# Editing a minibinder against FliW

The target is the flagellar assembly factor FliW from Caproiciproducens.

Target sequence: MDNQIENQTSKQNIIHFDEGIPGFEDIKDYLLYHEDDDGVIWNLQAANSEIPSFVVIDPYPIVSNYSPELTPDDLRYFGETDTNNLCVLVVAVIKPNLKDSVINLKAPIIIDVNTKKAKQIILENSDYPIRYKLFQDQEDKE

Starting binder: QSIFNKAGIKKKLKEMREILEEILDLADTGRMTREALRERRERFRELYDIVKENSDEFAAEADRLQYKPKLLIDIIRRQGLIRSQ

Backbone model:
Amino acid sequence: MDNQIENQTSKQNIIHFDEGIPGFEDIKDYLLYHEDDDGVIWNLQAANSEIPSFVVIDPYPIVSNYSPELTPDDLRYFGETDTNNLCVLVVAVIKPNLKDSVINLKAPIIIDVNTKKAKQIILENSDYPIRYKLFQDQEDKE
Amino acid sequence: QSIFNKAGIKKKLKEMREILEEILDLADTGRMTREALRERRERFRELYDIVKENSDEFAAEADRLQYKPKLLIDIIRRQGLIRSQ
């Protein structure tokens, strides 16, 4: 009877993409959530369909000097909000062999935590890779 | 006492990295069990605590290292990679 209230209060983290995500431009609303309470992986799930669903993670603990640079147009999209309110997540592709798993550092998803608006931004002038090995120690797999 | 000098702390950081590789290998080869994961998490945490308690110089590196097992464990759970034993 009251399970609907609990679901509603426990985490309706609905994120709105005015332009959608490249490849899924018609889908504007996504749920952002963890599977486990102590988890660090986010699911970014289309709110009203089974597909698409993305795995996204915080890149900064992995690439501590990660510095995506927003253009003036990107800042305008977010209403020129203080950048301290912007959260950065990157799409991860988890491979059957986990060692091959990658994250896309070139196309971060930027989320305004106050307005819940988001955009996937392509860092066209950066050398960040589309496929950064998630579990590769820089000592390599000797 | 001298086991907590700079060289000793670096050895503990190296062991932390080796444990991450072991977890990854067990998961990728289908050999991860609840016990194998628990033993490695416990050893990793023990090493993390030693570095944090005994070295301000390497504390931040230890903090960054501990993120990867959280990430890897989260993936292992999500993908159902723990064998029933």
């Amino acid at each position: 009877m009251d399970n609907q209230i609990e679901n509603q209060t426990s985490k309706q983290n609905i994120i709105h993409f005015d332009e959608g995500i490249p490849g899924f431009e018609d889908i504007k609303d996504y749920l952002l959530y963890h599977e486990d309470d102590d988890g660090v992986i986010w699911n970014l799930q289309a709110a009203n369909s089974e597909i698409p669903s993305f795995v996204v993670i915080d890149p900064y603990p992995i690439v501590s000097n990660y510095s995506p640079e927003l253009t003036p147009d990107d800042l305008r999209y977010f209403g020129e909000t203080d950048t301290n309110n912007l959260c950065v997540l990157v799409v991860a592709v988890i491979k059957p062999n986990l060692k091959d798993s990658v994250i896309n550092l070139k196309a971060p998803i930027i989320i305004d935590v106050n307005t819940k608006k988001a955009k996937q931004i392509i860092l066209e002038n950066s050398d960040y890779p589309i496929r950064y090995k998630l579990f590769q120690d820089q000592e390599d797999k000797e | 006492q001298s086991i907590f000098n700079k060289a000793g702390i670096k050895k503990k950081l190296k062991e932390m990295r080796e444990i991450l590789e072991e977890i990854l290998d067990l998961a990728d080869t289908g050999r991860m069990t609840r016990e194998a994961l628990r033993e490695r998490r416990e050893r990793f945490r023990e090493l993390y605590d030693i570095v944090k308690e005994n070295s301000d110089e390497f504390a931040a590196e230890a903090d960054r290292l501990q993120y990867k097992p959280k990430l890897l464990i989260d993936i292992i759970r999500r993908q159902g990679l723990i064998r029933s034993q």

Every structure and binding outcome here is computed rather than measured.

## E21R, D28W, I75V and R77Q

In the binder's first helix, E21 grazes target D137, while D28 rests on target N97 and L98 and hydrogen-bonds to the L98 and K99 backbone. In its third helix, I75 meets target I41, I94, L98 and F135, and R77 pairs with target D38. Could these edits cost the parent, the best design so far, some grip?

Yes, the predicted grip loosens greatly, and no reliable pose emerges. Several contacts are disturbed together, so no single edit can be blamed.

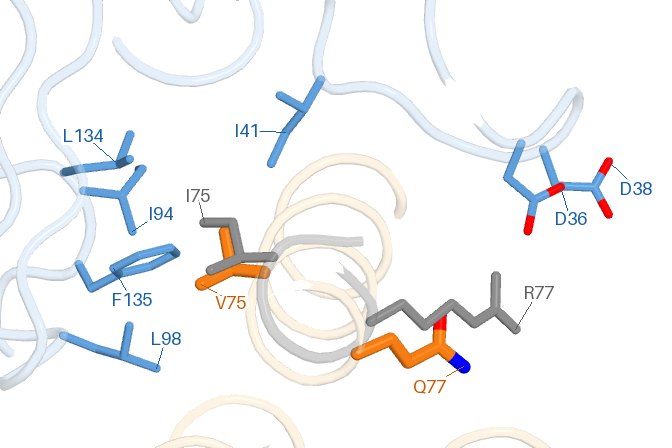
I75V and R77Q near target D38, I41, I94, L98 and F135, with old side chains gray, new ones orange and target residues blue. Dashes in these pictures mark polar contacts in a single prediction; the discussion ignores those that don't recur across predictions.

## D74L

Binder D74, in the third helix, hydrogen-bonds to the backbone of target V40 and I41 but sits near the like-charged target D36. Does leucine favour or disfavour the complex?

Neither, in the prediction, and the parent stays. L74 lies against target D36, V40 and I41. Relief from repulsion may offset the lost hydrogen bonds.

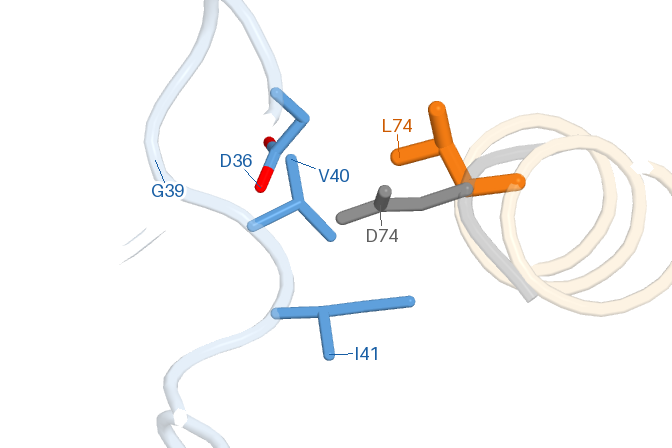
D74L beside target D36, G39, V40 and I41.

## L24Y, L71V, L72R and D74N

Binder L24, in the first helix, touches target L98, K99 and F135. In the third, L71 meets target V40, I41, I57, L134 and F135, L72 leans on F135, and D74 bonds to the target backbone. How would you characterise this mutant's binding?

Severely impaired, by prediction, with no dependable pose. Reshaping the hydrophobic cluster around target F135 while adding a charge to it is a plausible cause.

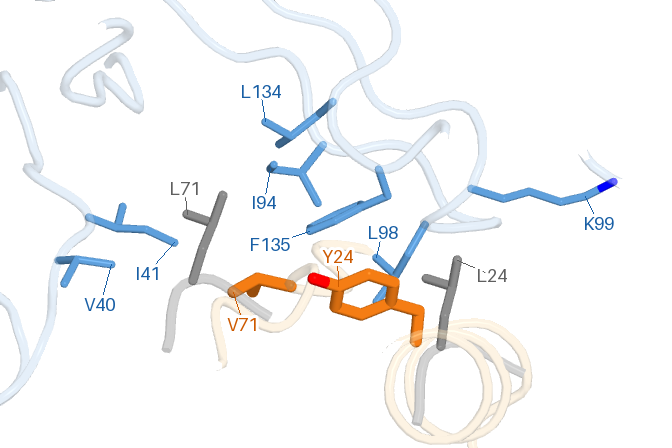
L71V and L24Y laid onto the parent's pose, near target V40, I41, L98, K99 and F135.

## A27V and T29A

In the binder's first helix, A27 just reaches target L98, and T29 has no lasting contact. Does this mutant lose affinity?

No, predicted affinity is preserved, and the parent remains. V27 sits more fully against target L98 and A29 stays clear, but the extra packing apparently adds little.

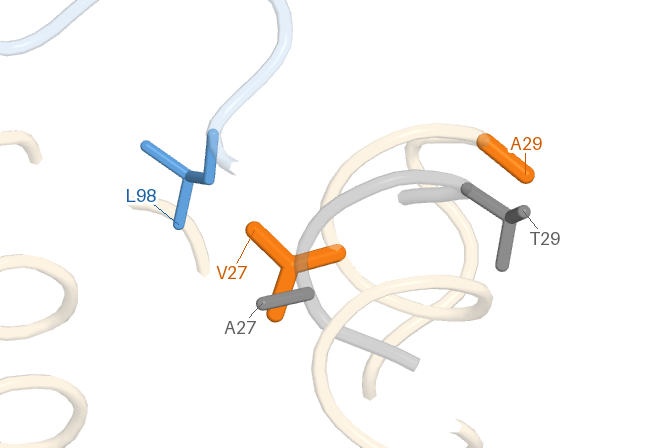
A27V and T29A with target L98.

## D28E and D74E

Binder D28 and D74 both hydrogen-bond to the target backbone, at L98 and K99 and at V40 and I41 respectively. What would you expect from lengthening both?

Binding is likely comparable, so neither edit is kept. E28 retains its bonds and also rests on target K99. E74 loses its bonds and remains near target D36, suggesting that those bonds are dispensable.

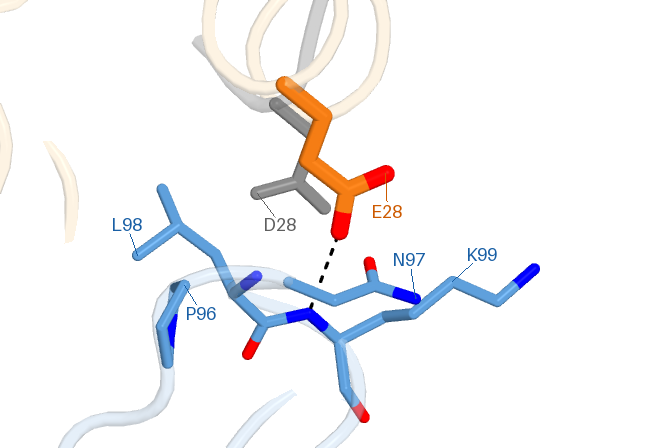
D28E beside target P96, N97, L98 and K99.

## A27L and D74A

Binder A27 skims target L98, and D74 still lies against target G39 and I41, near D36. If this mutant were made, would it lose grip?

No, its grip is predicted to tighten, and it becomes the parent. L27 contacts target L98, A74 fits against target D36 and I41, and binder E21 gains a salt bridge to target K99. Added packing and reduced repulsion may both help. Leucine at 74 also removed the charge without a gain, so charge alone is an incomplete explanation.

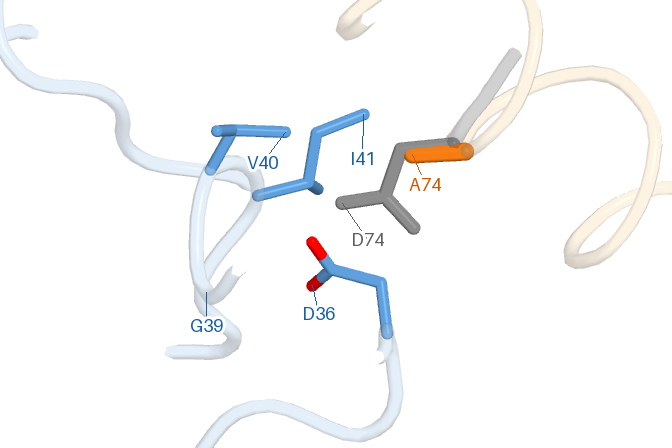
D74A beside target D36, G39, V40 and I41.

## L24F, E61G, K68E and L72V

Binder L24 and L72 share target F135. In the binder's third helix, E61 lies near the like-charged target D140, and K68 hydrogen-bonds to the backbone of target Q136. Could these edits weaken the hold?

Yes, the modelled hold weakens sharply, leaving no trustworthy pose. Altered packing, a helix-loosening glycine and a charge reversal are all suspects.

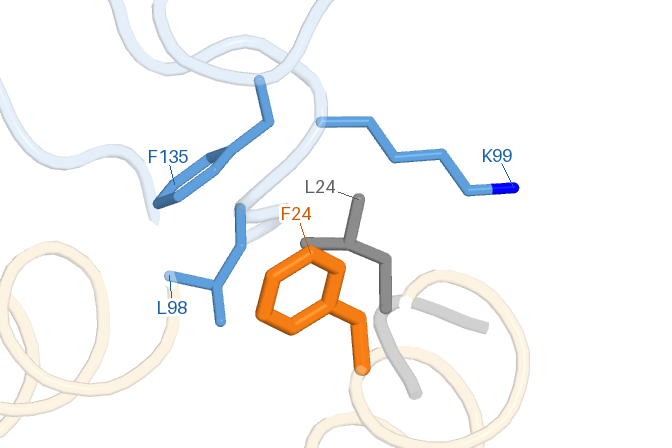
L24F laid onto the parent's pose, near target L98, K99 and F135.

## K68E

This edit alone reverses the charge of binder K68, the partner of the target's Q136 backbone. Is complex formation favoured or disfavoured?

Strongly disfavoured, in the model. E68 only brushes target F135 and Q136, and binder R17 loses its salt bridge to target D137. The target's acidic tail probably repels the glutamate, which could also account for the previous mutant's result.

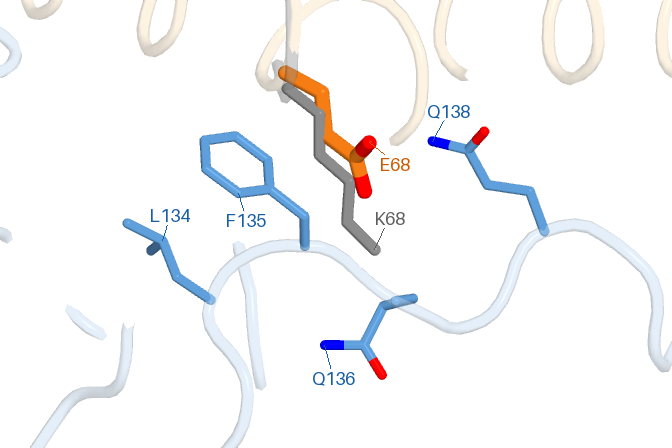
K68E near target L134, F135, Q136 and Q138.

## E21W and R78W

Binder E21 forms a salt bridge with target K99, and R78, late in the third helix, hydrogen-bonds to target N43. What becomes of binding with tryptophan at both?

It is predicted to be impaired. W21 lies on target K99, and W78 keeps the N43 bond while reaching target V55, but binder K68 loses its backbone bond. The new packing may not repay the lost polar contacts.

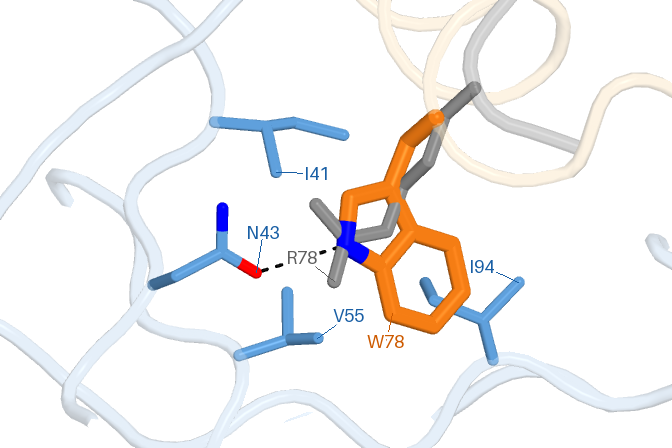
R78W near target I41, N43, V55 and I94.

## Q79G

Binder Q79, at the end of the third helix, lightly touches target I94. Does the glycine mutant lose affinity?

Yes, computed affinity falls. G79 makes no lasting contact, binder L24 slips off target L98, and binder R77 loses a salt bridge to target D37. Glycine may loosen the helix end, with effects beyond its own position.

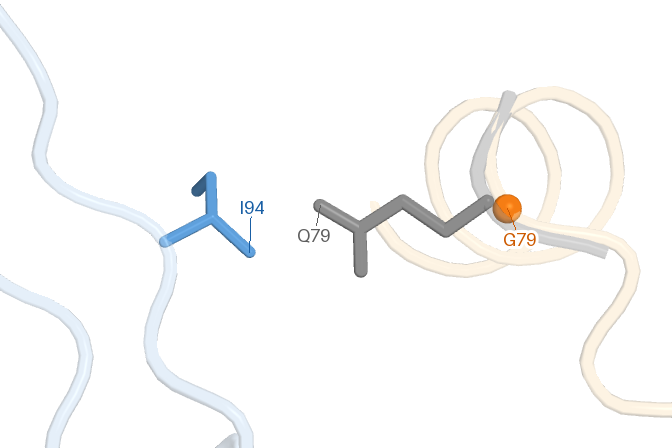
Q79G beside target I94.

## L20I

Binder L20, in the first helix, has no persistent contact with the target. How should isoleucine compare?

Binding is likely improved, and L20I is carried forward. I20 also stays off the target, while binder K70 gains contact with target D38 and binder L71 leaves target I62. These contacts do not explain the gain, which might come from packing within the binder.

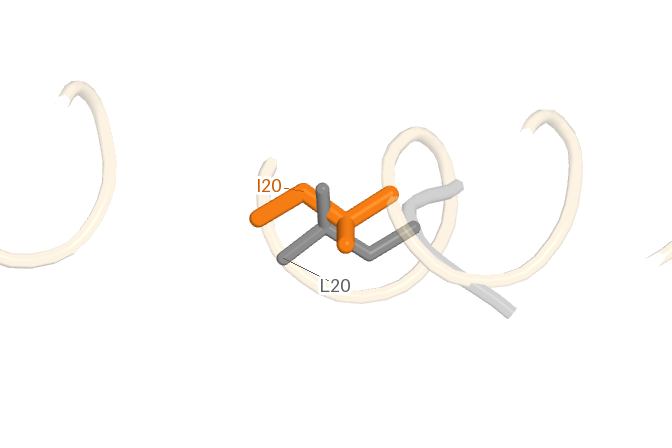
L20I, with no target residue close enough to be drawn.

## G8E and E39A

Binder G8, in the first helix, and E39, in the second, both lie away from the target. Would this mutant lose grip?

No, its predicted grip stays the same, and the parent is retained. Neither new side chain engages the target, which probably explains the tolerance.

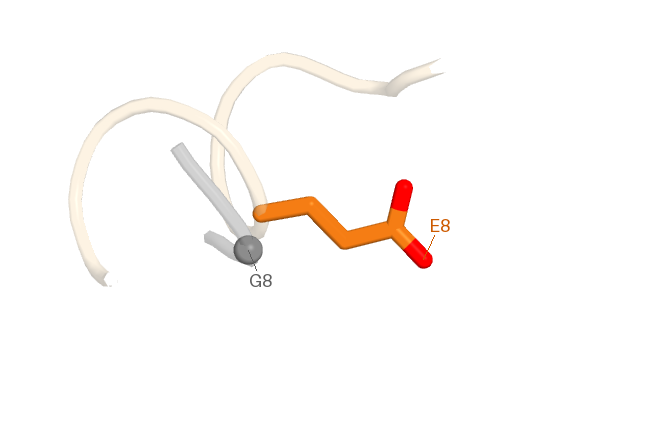
G8E, with no target residue near enough to show.

## L24M and D28N

Binder L24 rests on target L98, K99 and F135, and D28 bonds to the backbone of target L98 and K99. Could these conservative edits cost some grip?

Yes, the computed grip loosens. M24 no longer reaches target L98, and N28 bonds to target N97 and the L98 backbone but lets go of K99. Binder K70 also leaves target D38 and V40. A poorer fit around target L98 may be responsible, though neither edit is isolated.

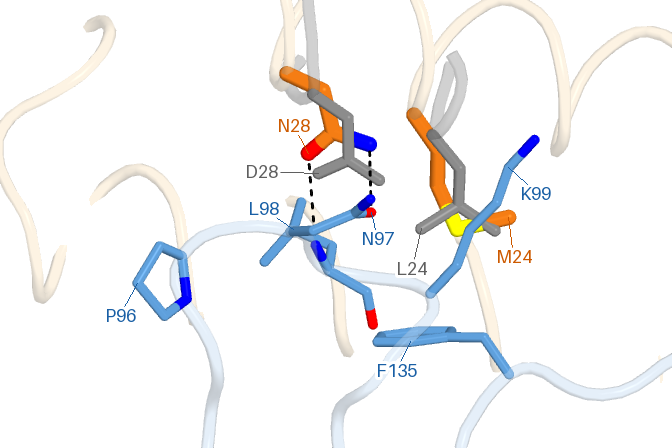
D28N and L24M near target N97, L98, K99 and F135.

## L47A and P69F

Neither binder L47, in the second helix, nor P69, in the third, holds a contact with the target. Do these edits favour or disfavour the complex?

They favour it in the prediction, and both enter the parent. The new residues stay off the target, but binder R64 gains target I62, and D28 bonds to target N97 as it and L27 ease away from target L98. Replacing proline may steady the binding helix, although L47A could also contribute.

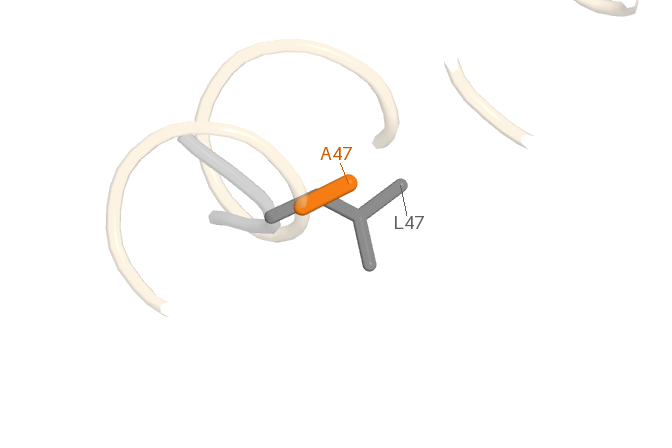
L47A, with no target residue within drawing range.

## R17M and Y67R

Binder R17, in the first helix, grazes target D137. Y67, in the third, lies on target V40, P61 and I62. How would you describe binding after these edits?

Essentially unchanged, by prediction, so the parent stands. M17 still grazes target D137, and R67 covers the same patch as tyrosine. Arginine's long hydrocarbon stem can probably substitute for the ring.

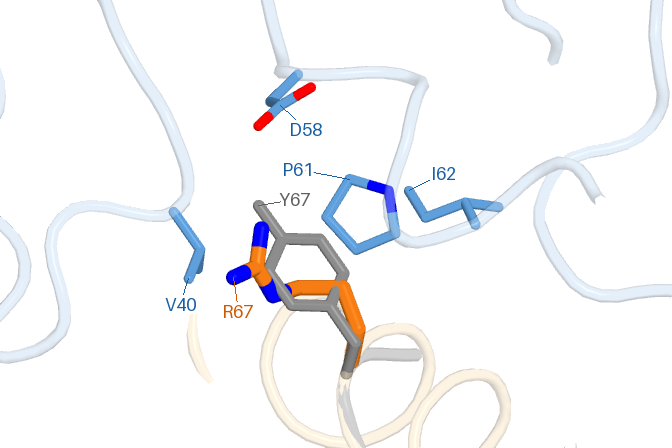
Y67R near target V40, D58, P61 and I62.

## E21D, L27V, K68L and L71I

Binder E21 now only skims target K99 and F135, and L27 skims target L98. K68 bonds to the target's Q136 backbone, while L71 meets target V40, I41, I57, I62 and F135. Does this mutant lose affinity?

No, it gains predicted affinity and becomes the parent. D21 withdraws, V27 settles on target L98, L68 reaches target I62 and L134, and I71 concentrates on target V40 and I41. Binder Y67 adds a bond to the target's D58 backbone.

Hydrophobic packing at 68 may help, though credit belongs to the set. Giving up the lysine is evidently tolerable, which supports repulsion as the trouble with K68E.

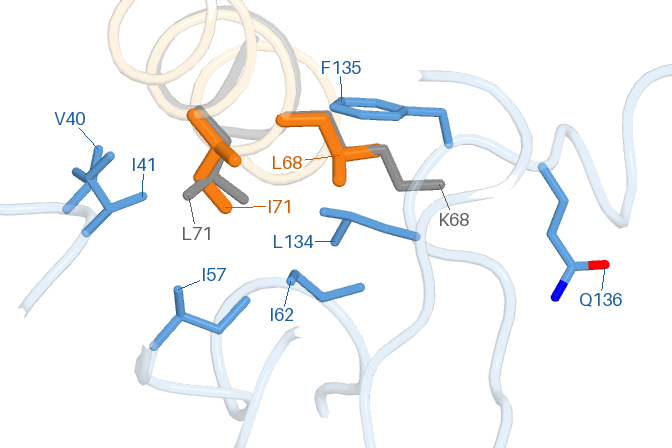
L71I and K68L near target V40, I41, I62, L134 and F135.

## L24Q and I71A

Binder L24 contacts target L98, K99 and F135, and I71 contacts target V40 and I41. What would you expect relative to the parent?

Binding is likely impaired. Q24 loses target L98, A71 scarcely reaches target V40, I41 and I57, and binder Y67 loses its backbone bond. A polar residue and a small one probably cover these hydrophobic patches poorly.

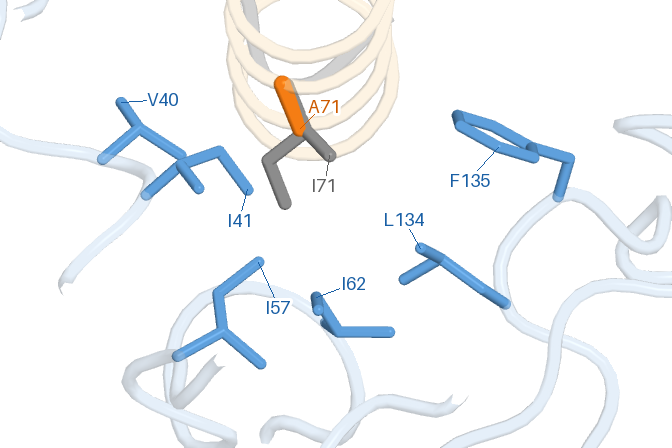
I71A near target V40, I41, I57, I62, L134 and F135.

## R77Y

Binder R77, in the third helix, has no stable target contact in this parent. Would tyrosine here loosen the grip?

No, the modelled grip stays as it was, and the edit is dropped. Y77 also stays clear, suggesting a permissive position. Binder D28 regains contact with target L98 without an evident benefit.

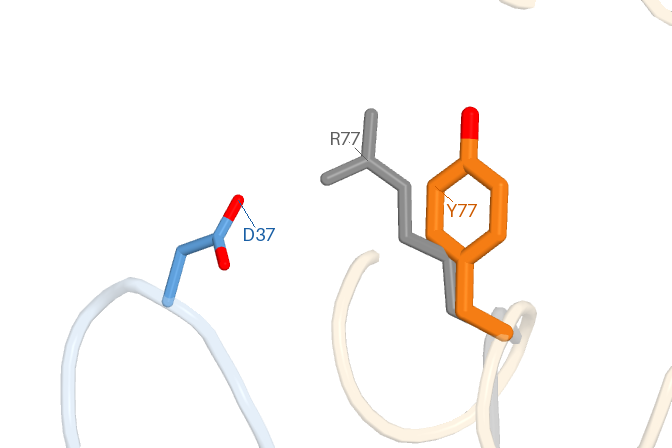
R77Y near target D37.

## What the predictions favor against FliW

The best design carries L20I, E21D, A27V, L47A, K68L, P69F, L71I and D74A. It is predicted to bind far better than the starting binder, with a confidently modelled interface.

Final binder: QSIFNKAGIKKKLKEMREIIDEILDLVDTGRMTREALRERRERFREAYDIVKENSDEFAAEADRLQYLFKILIAIIRRQGLIRSQ

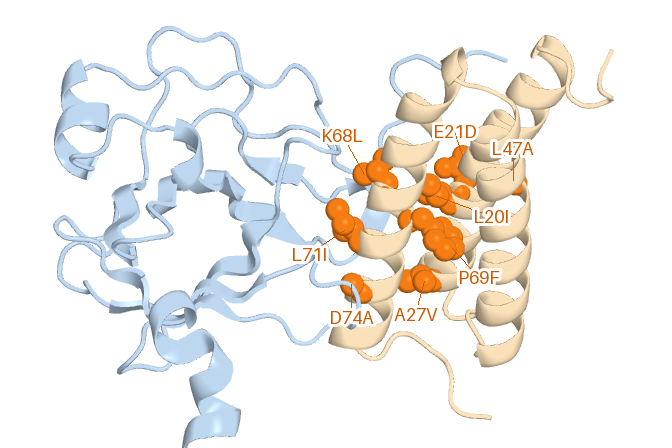
The whole final complex, with the target pale blue, the binder pale orange and side chains that differ from the start as orange spheres.

The predictions favor a hydrophobic face built from the binder's first and third helices. Binder L24, V27, L72 and I75 cover the patch formed by target I94, L98 and F135. Binder Y67, L68 and I71 cover target V40, I41, P61, I62 and L134. Medium aliphatic side chains suit most of these positions, while 67 accepts tyrosine or arginine. Every mutant replacing L24 fared worse, though always with other edits present.

Polar contacts line the edges: binder R17 with target D137 and E142, D28 with target N97, and R78 with target N43. Positions 17 and 77 appear tolerant. Alanine at binder 74 fits beside target D36, although acidic residues are tolerated there. Positions off the interface matter too, as L20I and the pairing of L47A with P69F show.

Above all, the predictions argue against glutamate at binder 68, near the target's acidic tail. They also discourage glycine at 79, paired tryptophans at 21 and 78, and combinations that shrink the central hydrophobic side chains or make them polar.